# Nanobody variants against LSm6

The target is LSm6, the U6 snRNA-associated Sm-like protein, a small subunit of ring-shaped RNA-binding complexes. The site takes in its N-terminal helix, nearby loops and its C-terminal strand.

Target sequence: MSLRKQTPSDFLKQIIGRPVVVKLNSGVDYRGVLACLDGYMNIALEQTEEYVNGQLKNKYGDAFIRGNNVLYISTQKRRM

Starting nanobody (VHH): QVQLQESGGGLVQAGGSLRLSCAASGNIKDLKDAGWYRQAPGKEREFVAAIIRYSIPLYADSVKGRFTISRDNAKNTVYLQMNSLKPEDTAVYYCASADEWYWGQGTQVTVSS

Numbering runs sequentially along each chain, not by an antibody scheme, and every edit is in the binder. All structures and binding effects described here are computed, not measured. Each variant is made from the running best, initially the starting nanobody, and compared with it.

1. The first variant is p.Gly35Thr, at a CDR1 position with no steady target contact. Predicted affinity is far lower, and no reliable pose emerges. Lost contacts cannot explain this, but a branched side chain may not fit where glycine has none.

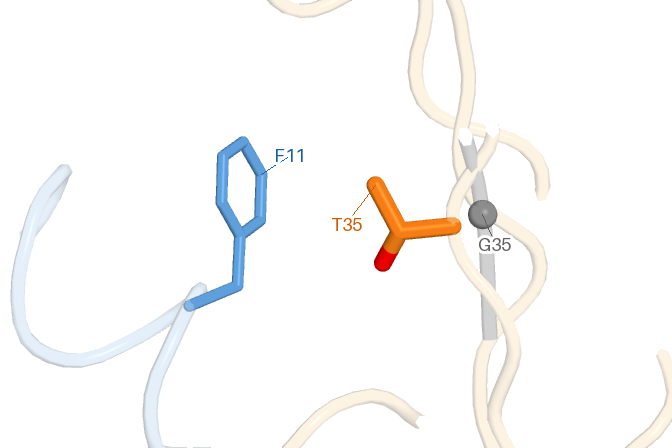
Close-up of p.Gly35Thr near target Phe11, with the old side chain gray, the new one orange and target residues blue. Each close-up shows one of several predicted models, with close polar atoms joined by dashes; a bond that most other predictions lack is treated as absent in the text.

2. In p.Ala34Ser/p.Ile56Trp, the CDR1 alanine has no lasting target contact, while the CDR2 isoleucine rests on target Met41 and Ile73. The pair gives much lower predicted affinity and an uncertain pose. Tryptophan may be too bulky for that hydrophobic patch, though the serine could also contribute.

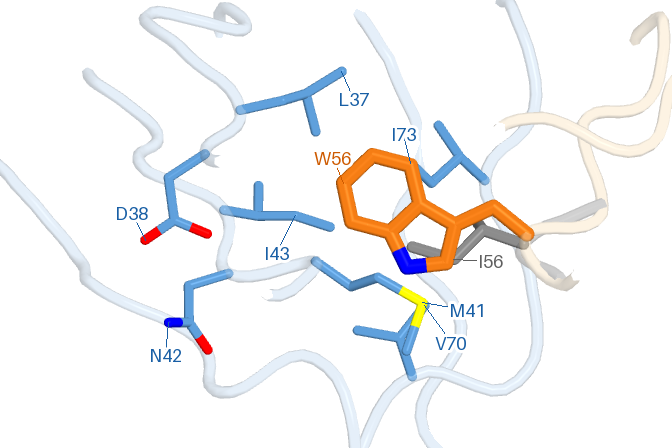
p.Ile56Trp with target Leu37, Met41, Val70 and Ile73.

3. Next, p.Leu58Asn/p.Ser97Tyr replaces a CDR2 leucine lying against target Ile15 and Ile73, and a CDR3 serine that grazes target Thr7. Predicted affinity is far lower, with no dependable binding geometry. A polar amide plausibly suits the isoleucines poorly, but its effect cannot be separated from the tyrosine's.

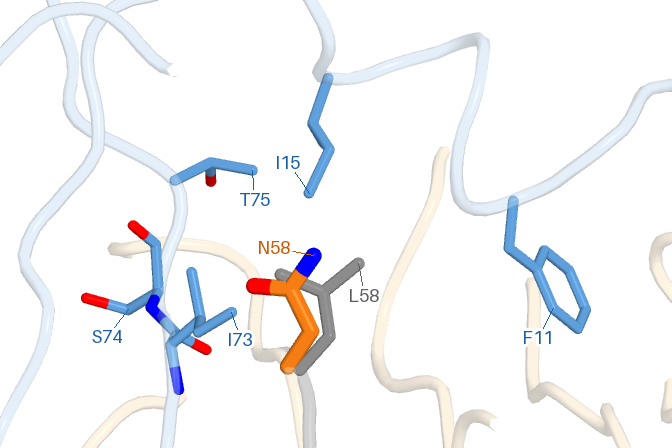
p.Leu58Asn, overlaid on the earlier pose, with target Phe11, Ile15 and Ile73.

4. Binder Pro57, in CDR2, sits against target Tyr72 and hydrogen-bonds, backbone to backbone, with target Ile73. Variant p.Pro57Trp/p.Glu100Ile changes it along with a CDR3 glutamate that brushes target Thr7. The result is much lower predicted affinity and no trustworthy pose. Losing proline's rigidity may loosen the strand pairing, although neither edit is isolated.

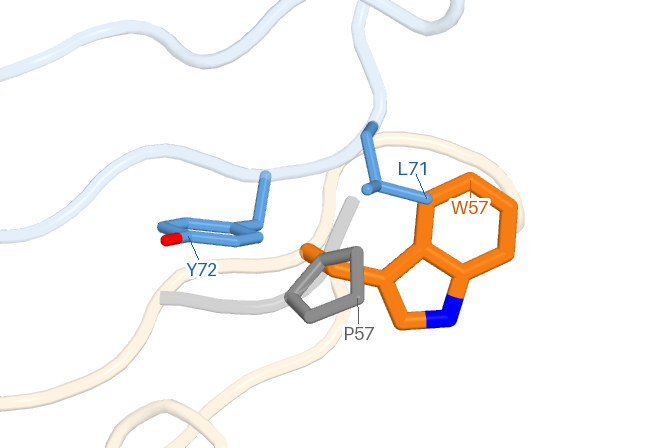
p.Pro57Trp beside target Leu71 and Tyr72.

5. Variant p.Pro57Val/p.Glu100Tyr revisits the proline on target Tyr72 and the glutamate near target Thr7. Again predicted affinity is far lower and the pose is unresolved. Valine is close to proline in size, which hints that the ring matters more than bulk, if the tyrosine is not responsible.

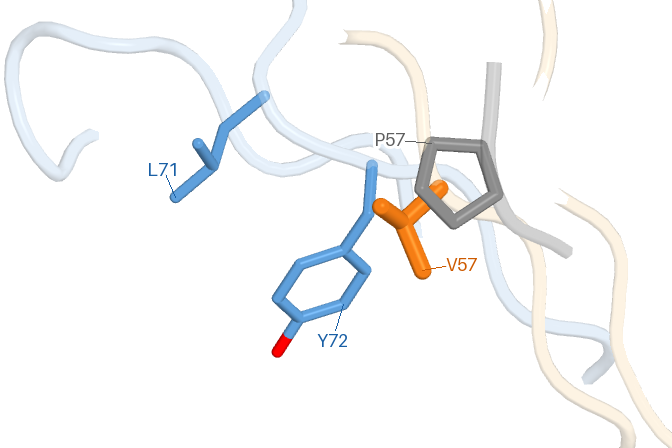
p.Pro57Val beside target Leu71 and Tyr72.

6. On its own, p.Leu58Asp changes the leucine that contacts target Ile15 and Ile73. Predicted affinity is much lower, and the binder finds no convincing placement. Burying a carboxylate against hydrocarbon side chains means shedding water with nothing to replace it, a likely cause here.

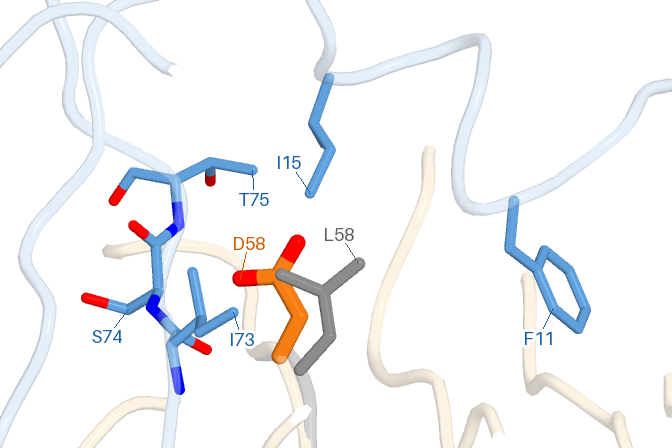
p.Leu58Asp, overlaid on the earlier pose, with target Phe11, Ile15 and Ile73.

7. The edit p.Tyr59Ser concerns a CDR2 residue that leans on target Tyr72 and pairs its backbone with target Ile73 and Thr75. It leaves predicted affinity far lower, without a settled pose. Serine can make the same backbone hydrogen bonds, so the tyrosine side chain probably helps hold the pairing in place.

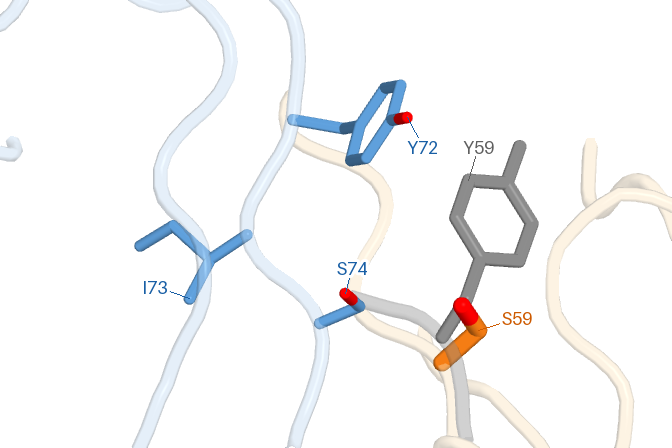
p.Tyr59Ser with target Tyr72, Ile73 and Ser74.

8. With p.Leu58Glu/p.Trp101Arg, charges replace the leucine on target Ile15 and Ile73 and a CDR3 tryptophan lying against target Arg4. Much lower predicted affinity follows, and the pose is unreliable. Glutamate likely shares aspartate's mismatch with the isoleucines, and the new arginine might also be repelled by the target's basic N-terminus.

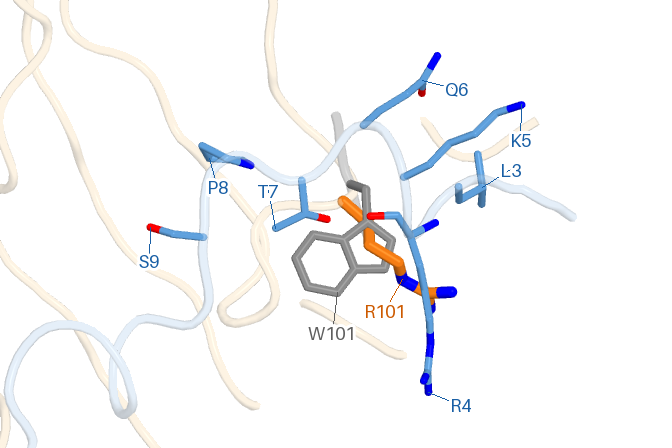
p.Trp101Arg, overlaid on the earlier pose, with target Leu3 through Ser9.

9. Variant p.Asp33Asn/p.Tyr59Arg alters a CDR1 aspartate with no steady target contact and the tyrosine beside target Tyr72. Predicted affinity is far lower, and no clear complex forms. A flexible, charged arginine may substitute poorly for the ring, though the asparagine's share is unknown.

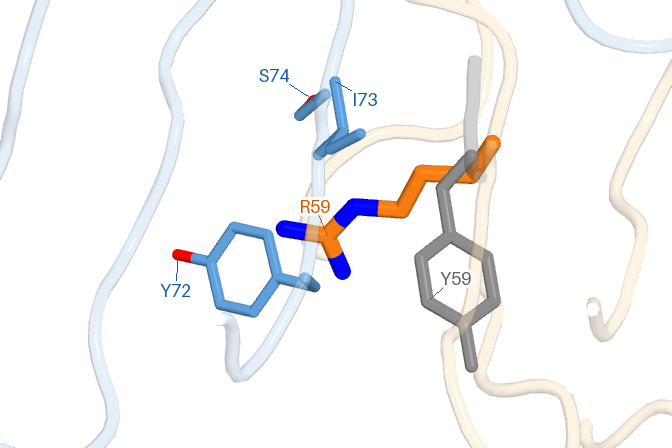
p.Tyr59Arg with target Tyr72, Ile73 and Ser74.

10. Both residues changed in p.Ser97Thr/p.Ala98Leu lie in CDR3 and only skim target Thr7. For this variant, predicted affinity is lower. Binder Leu98 reaches target Phe11 and binder Thr97 makes no lasting contact, while the pose shifts and binder Asp61 loses its backbone hydrogen bond to target Thr75. The new hydrophobic contact may come at the expense of fit along the strand.

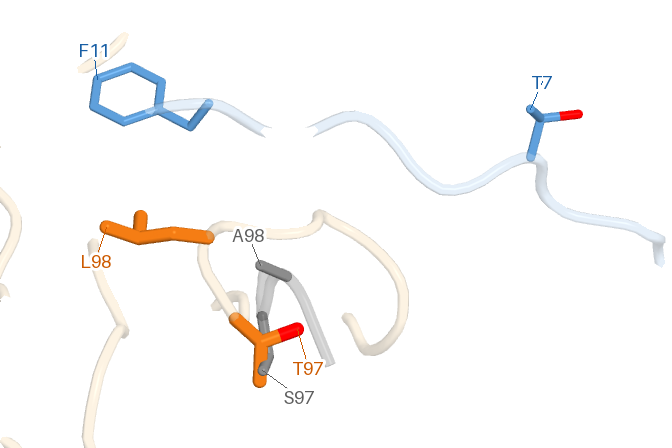
p.Ser97Thr/p.Ala98Leu with target Thr7 and Phe11.

11. In p.Leu58Trp/p.Glu100Leu, the old leucine contacts target Ile15 and Ile73, and the glutamate lightly touches target Thr7. Predicted affinity comes out far lower, with the binder's position in doubt. Tryptophan is hydrophobic, so position 58 may demand the right size too, although the second edit clouds that inference.

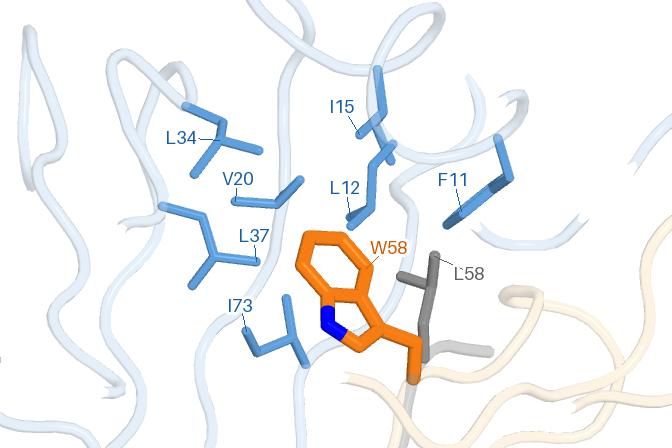
p.Leu58Trp among target Phe11, Leu12, Ile15, Leu37 and Ile73.

12. Variant p.Pro57Leu/p.Tyr59Phe changes both CDR2 residues that flank target Tyr72 and bond to the strand's backbone. Predicted affinity is much lower, and no pose is credible. Phenylalanine keeps the aromatic ring, making the lost proline the likelier cause, but a role for the tyrosine hydroxyl remains possible.

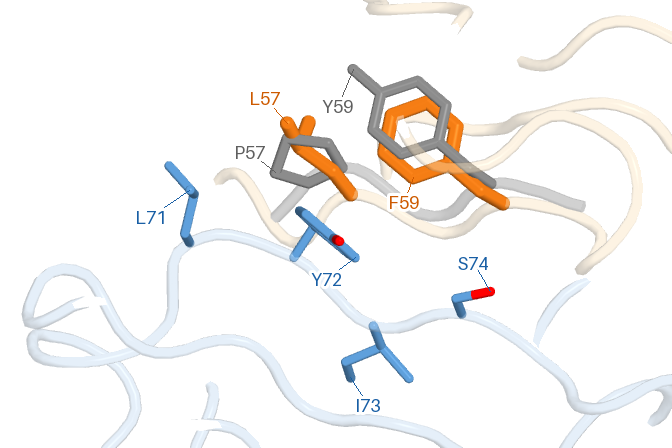
p.Pro57Leu/p.Tyr59Phe with target Leu71 through Ser74.

13. The same residues on target Tyr72 become acidic in p.Pro57Asp/p.Tyr59Asp. This yields far lower predicted affinity and an undefined pose. Aspartates offer little surface to an aromatic ring and generally disfavor extended strands, so packing and pairing may both suffer.

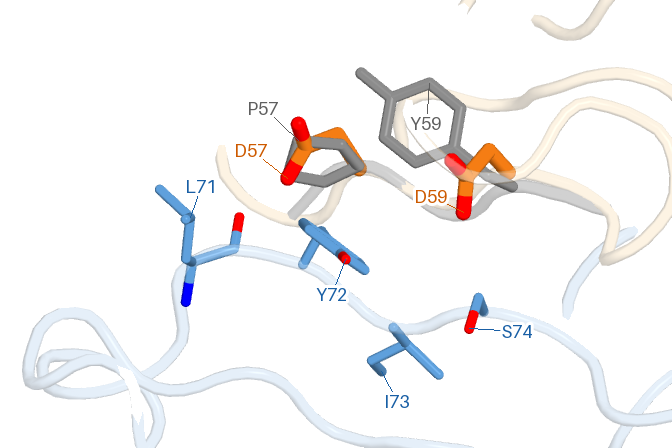
p.Pro57Asp/p.Tyr59Asp, overlaid on the earlier pose, with target Leu71 through Ser74.

14. Variant p.Asp33Ile/p.Trp101Gly replaces the CDR1 aspartate, which lacks a steady contact, and the tryptophan on target Arg4. Here predicted affinity is lower. Binder Ile33 meets target Leu12, while binder Gly101 has no stable partner. Binder Ile56 also gains target Gly67 and Val70, and binder Ala96 gains target Pro8. These additions apparently fail to offset what the old side chains supply.

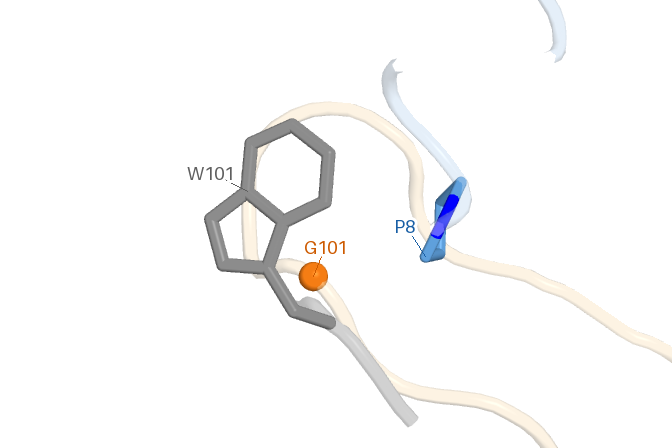
p.Trp101Gly near target Pro8, with the old binder overlaid on the new pose.

15. The single edit p.Asp33Gly removes that same aspartate, which makes no regular contact with the target. Predicted affinity is far lower, and the pose cannot be assigned reliably. The contacts offer no explanation, though glycine may make CDR1 too flexible.

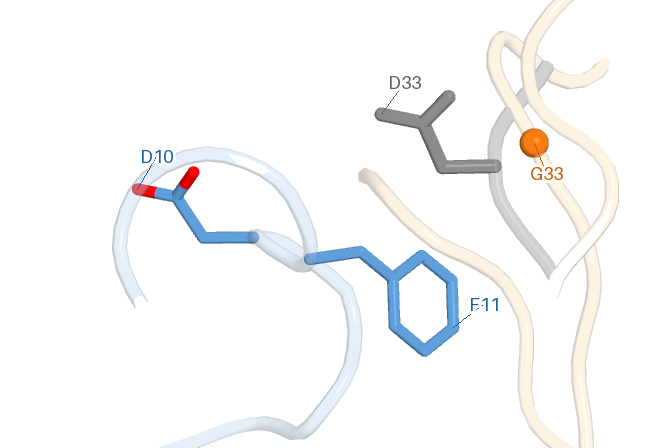
p.Asp33Gly with target Asp10 and Phe11.

16. Variant p.Ala34Leu/p.Trp101Asp changes the CDR1 alanine, which has no steady contact, and the tryptophan against target Arg4. Predicted affinity is far higher, and this becomes the running best. Binder Asp101 lies against target Thr7 and Pro8 and hydrogen-bonds to target Ser9, including its backbone, while binder Leu34 has no lasting contact. The pose shifts, and framework Tyr37 of the binder now contacts target Pro8 and hydrogen-bonds to its backbone. Binder Arg45 gains target Phe11 as binder Phe47 leaves it. A carboxylate suits the exposed backbone amides at the start of a helix, which may explain why aspartate fares unlike arginine or glycine. However, the leucine could help from within the binder, so the credit belongs to the pair.

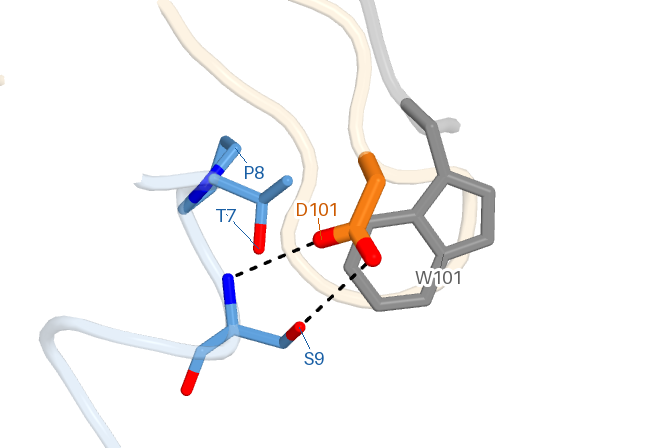
p.Trp101Asp with target Thr7, Pro8 and Ser9, the old binder overlaid on the new pose.

17. With p.Ala34Leu/p.Trp101Asp carried forward, p.Pro57Ser replaces the proline that contacts target Tyr72 and pairs with target Ile73. Much lower predicted affinity results, with no secure pose. This edit isolates the proline and agrees with every earlier replacement, suggesting that its ring both shapes the backbone and fits the target tyrosine.

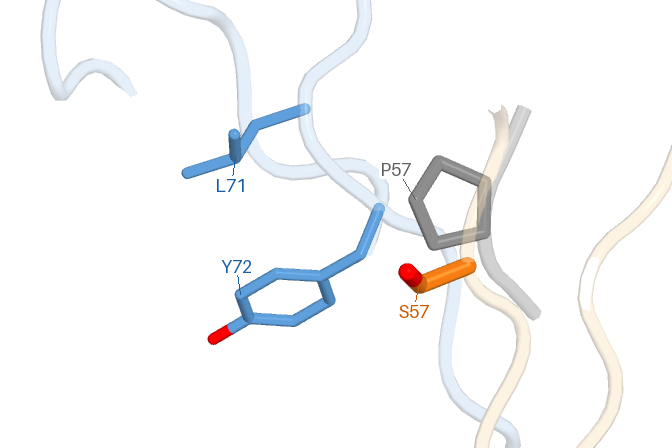
p.Pro57Ser beside target Leu71 and Tyr72.

18. The edit p.Ile56Phe puts an aromatic ring where isoleucine touches target Met41 and Ile73. Predicted affinity is far lower. Binder Phe56 keeps the methionine contact but loses target Ile73. Binder Phe47 comes away from target Leu12 and Ile15, and binder Ile52 trades target Leu37 for Leu12. As may be true of tryptophan, the larger ring seems to disturb the surrounding packing.

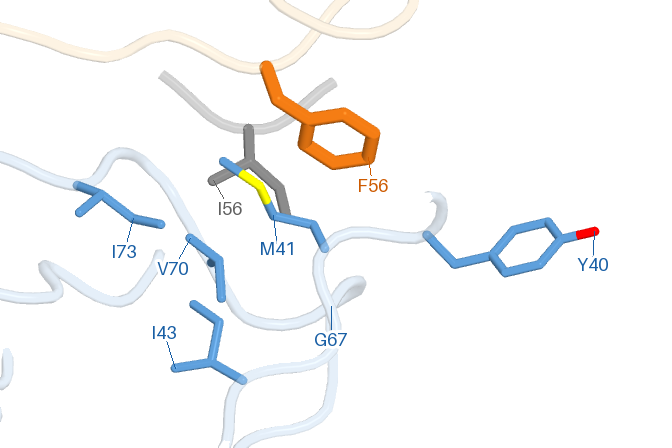
p.Ile56Phe with target Tyr40, Met41, Val70 and Ile73.

19. Variant p.Arg53Asn shortens a CDR2 arginine that hydrogen-bonds to the backbone of target Leu37 and Asp38 and lies across target Asp38, Gly39 and Met41. Predicted affinity is higher, making this the running best. Binder Asn53 rests on target Gly39 and hydrogen-bonds to its backbone. Although it covers less of the loop, a short amide may be less costly to immobilize and desolvate than a long, charged side chain.

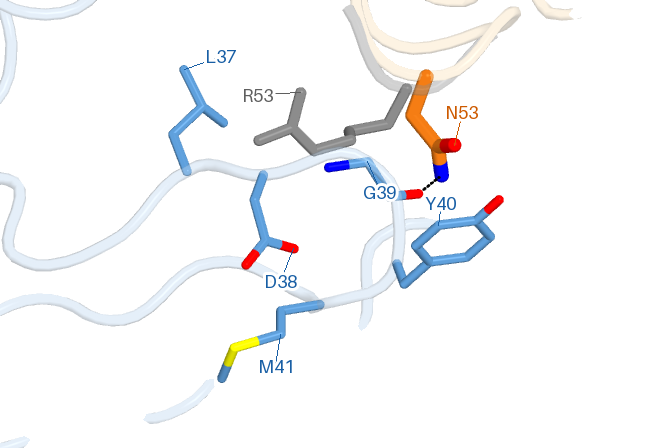
p.Arg53Asn with target Leu37 through Met41.

The best design overall is variant 19, carrying p.Ala34Leu/p.Arg53Asn/p.Trp101Asp. Its predicted affinity is far higher than the starting nanobody's, and its interface is modelled with confidence.

Final sequence: QVQLQESGGGLVQAGGSLRLSCAASGNIKDLKDLGWYRQAPGKEREFVAAIINYSIPLYADSVKGRFTISRDNAKNTVYLQMNSLKPEDTAVYYCASADEDYWGQGTQVTVSS

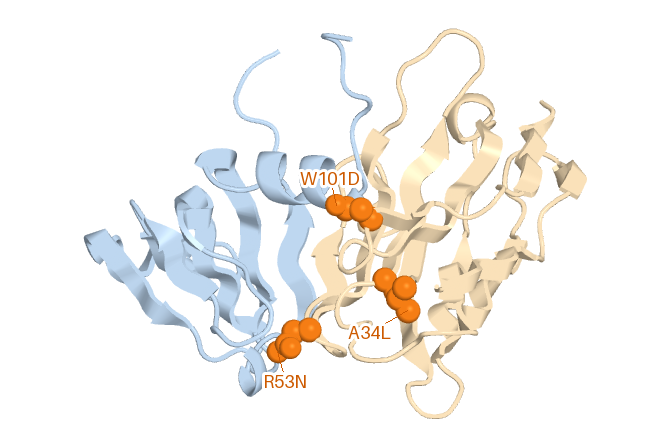
The whole final complex, with the target pale blue, the binder pale orange and side chains that differ from the start as orange spheres.

The predictions favor a binder that pairs CDR2 with the target's C-terminal strand, from Tyr72 to Thr75. That pairing appears to need proline at binder position 57 and tyrosine at 59, both against target Tyr72. Beside them, medium-sized aliphatic side chains suit the hydrophobic surface: binder Ile56 on target Ile73, and binder Leu58 on target Ile15 and Ile73. Binder Asp61 and Lys64 extend the contact along the strand.

At the target helix, the favored arrangement has aspartate at binder position 101 bonding to target Ser9, accompanied by leucine at binder position 34. Binder framework residues Tyr37, Arg45, Phe47 and Trp103 cover target Pro8, Phe11, Leu12 and Ile15, though none is tested by an edit. At target Gly39, the models prefer asparagine to arginine at binder position 53.

The predictions argue against aromatic bulk at binder position 56, charge at 58, and replacing binder Pro57 or Tyr59. Polar or oversized residues at 58 also look unfavorable, on evidence from paired edits. Binder Asp33 and Gly35 are best kept despite their lack of steady target contacts, and added contacts alone are a poor guide to predicted affinity.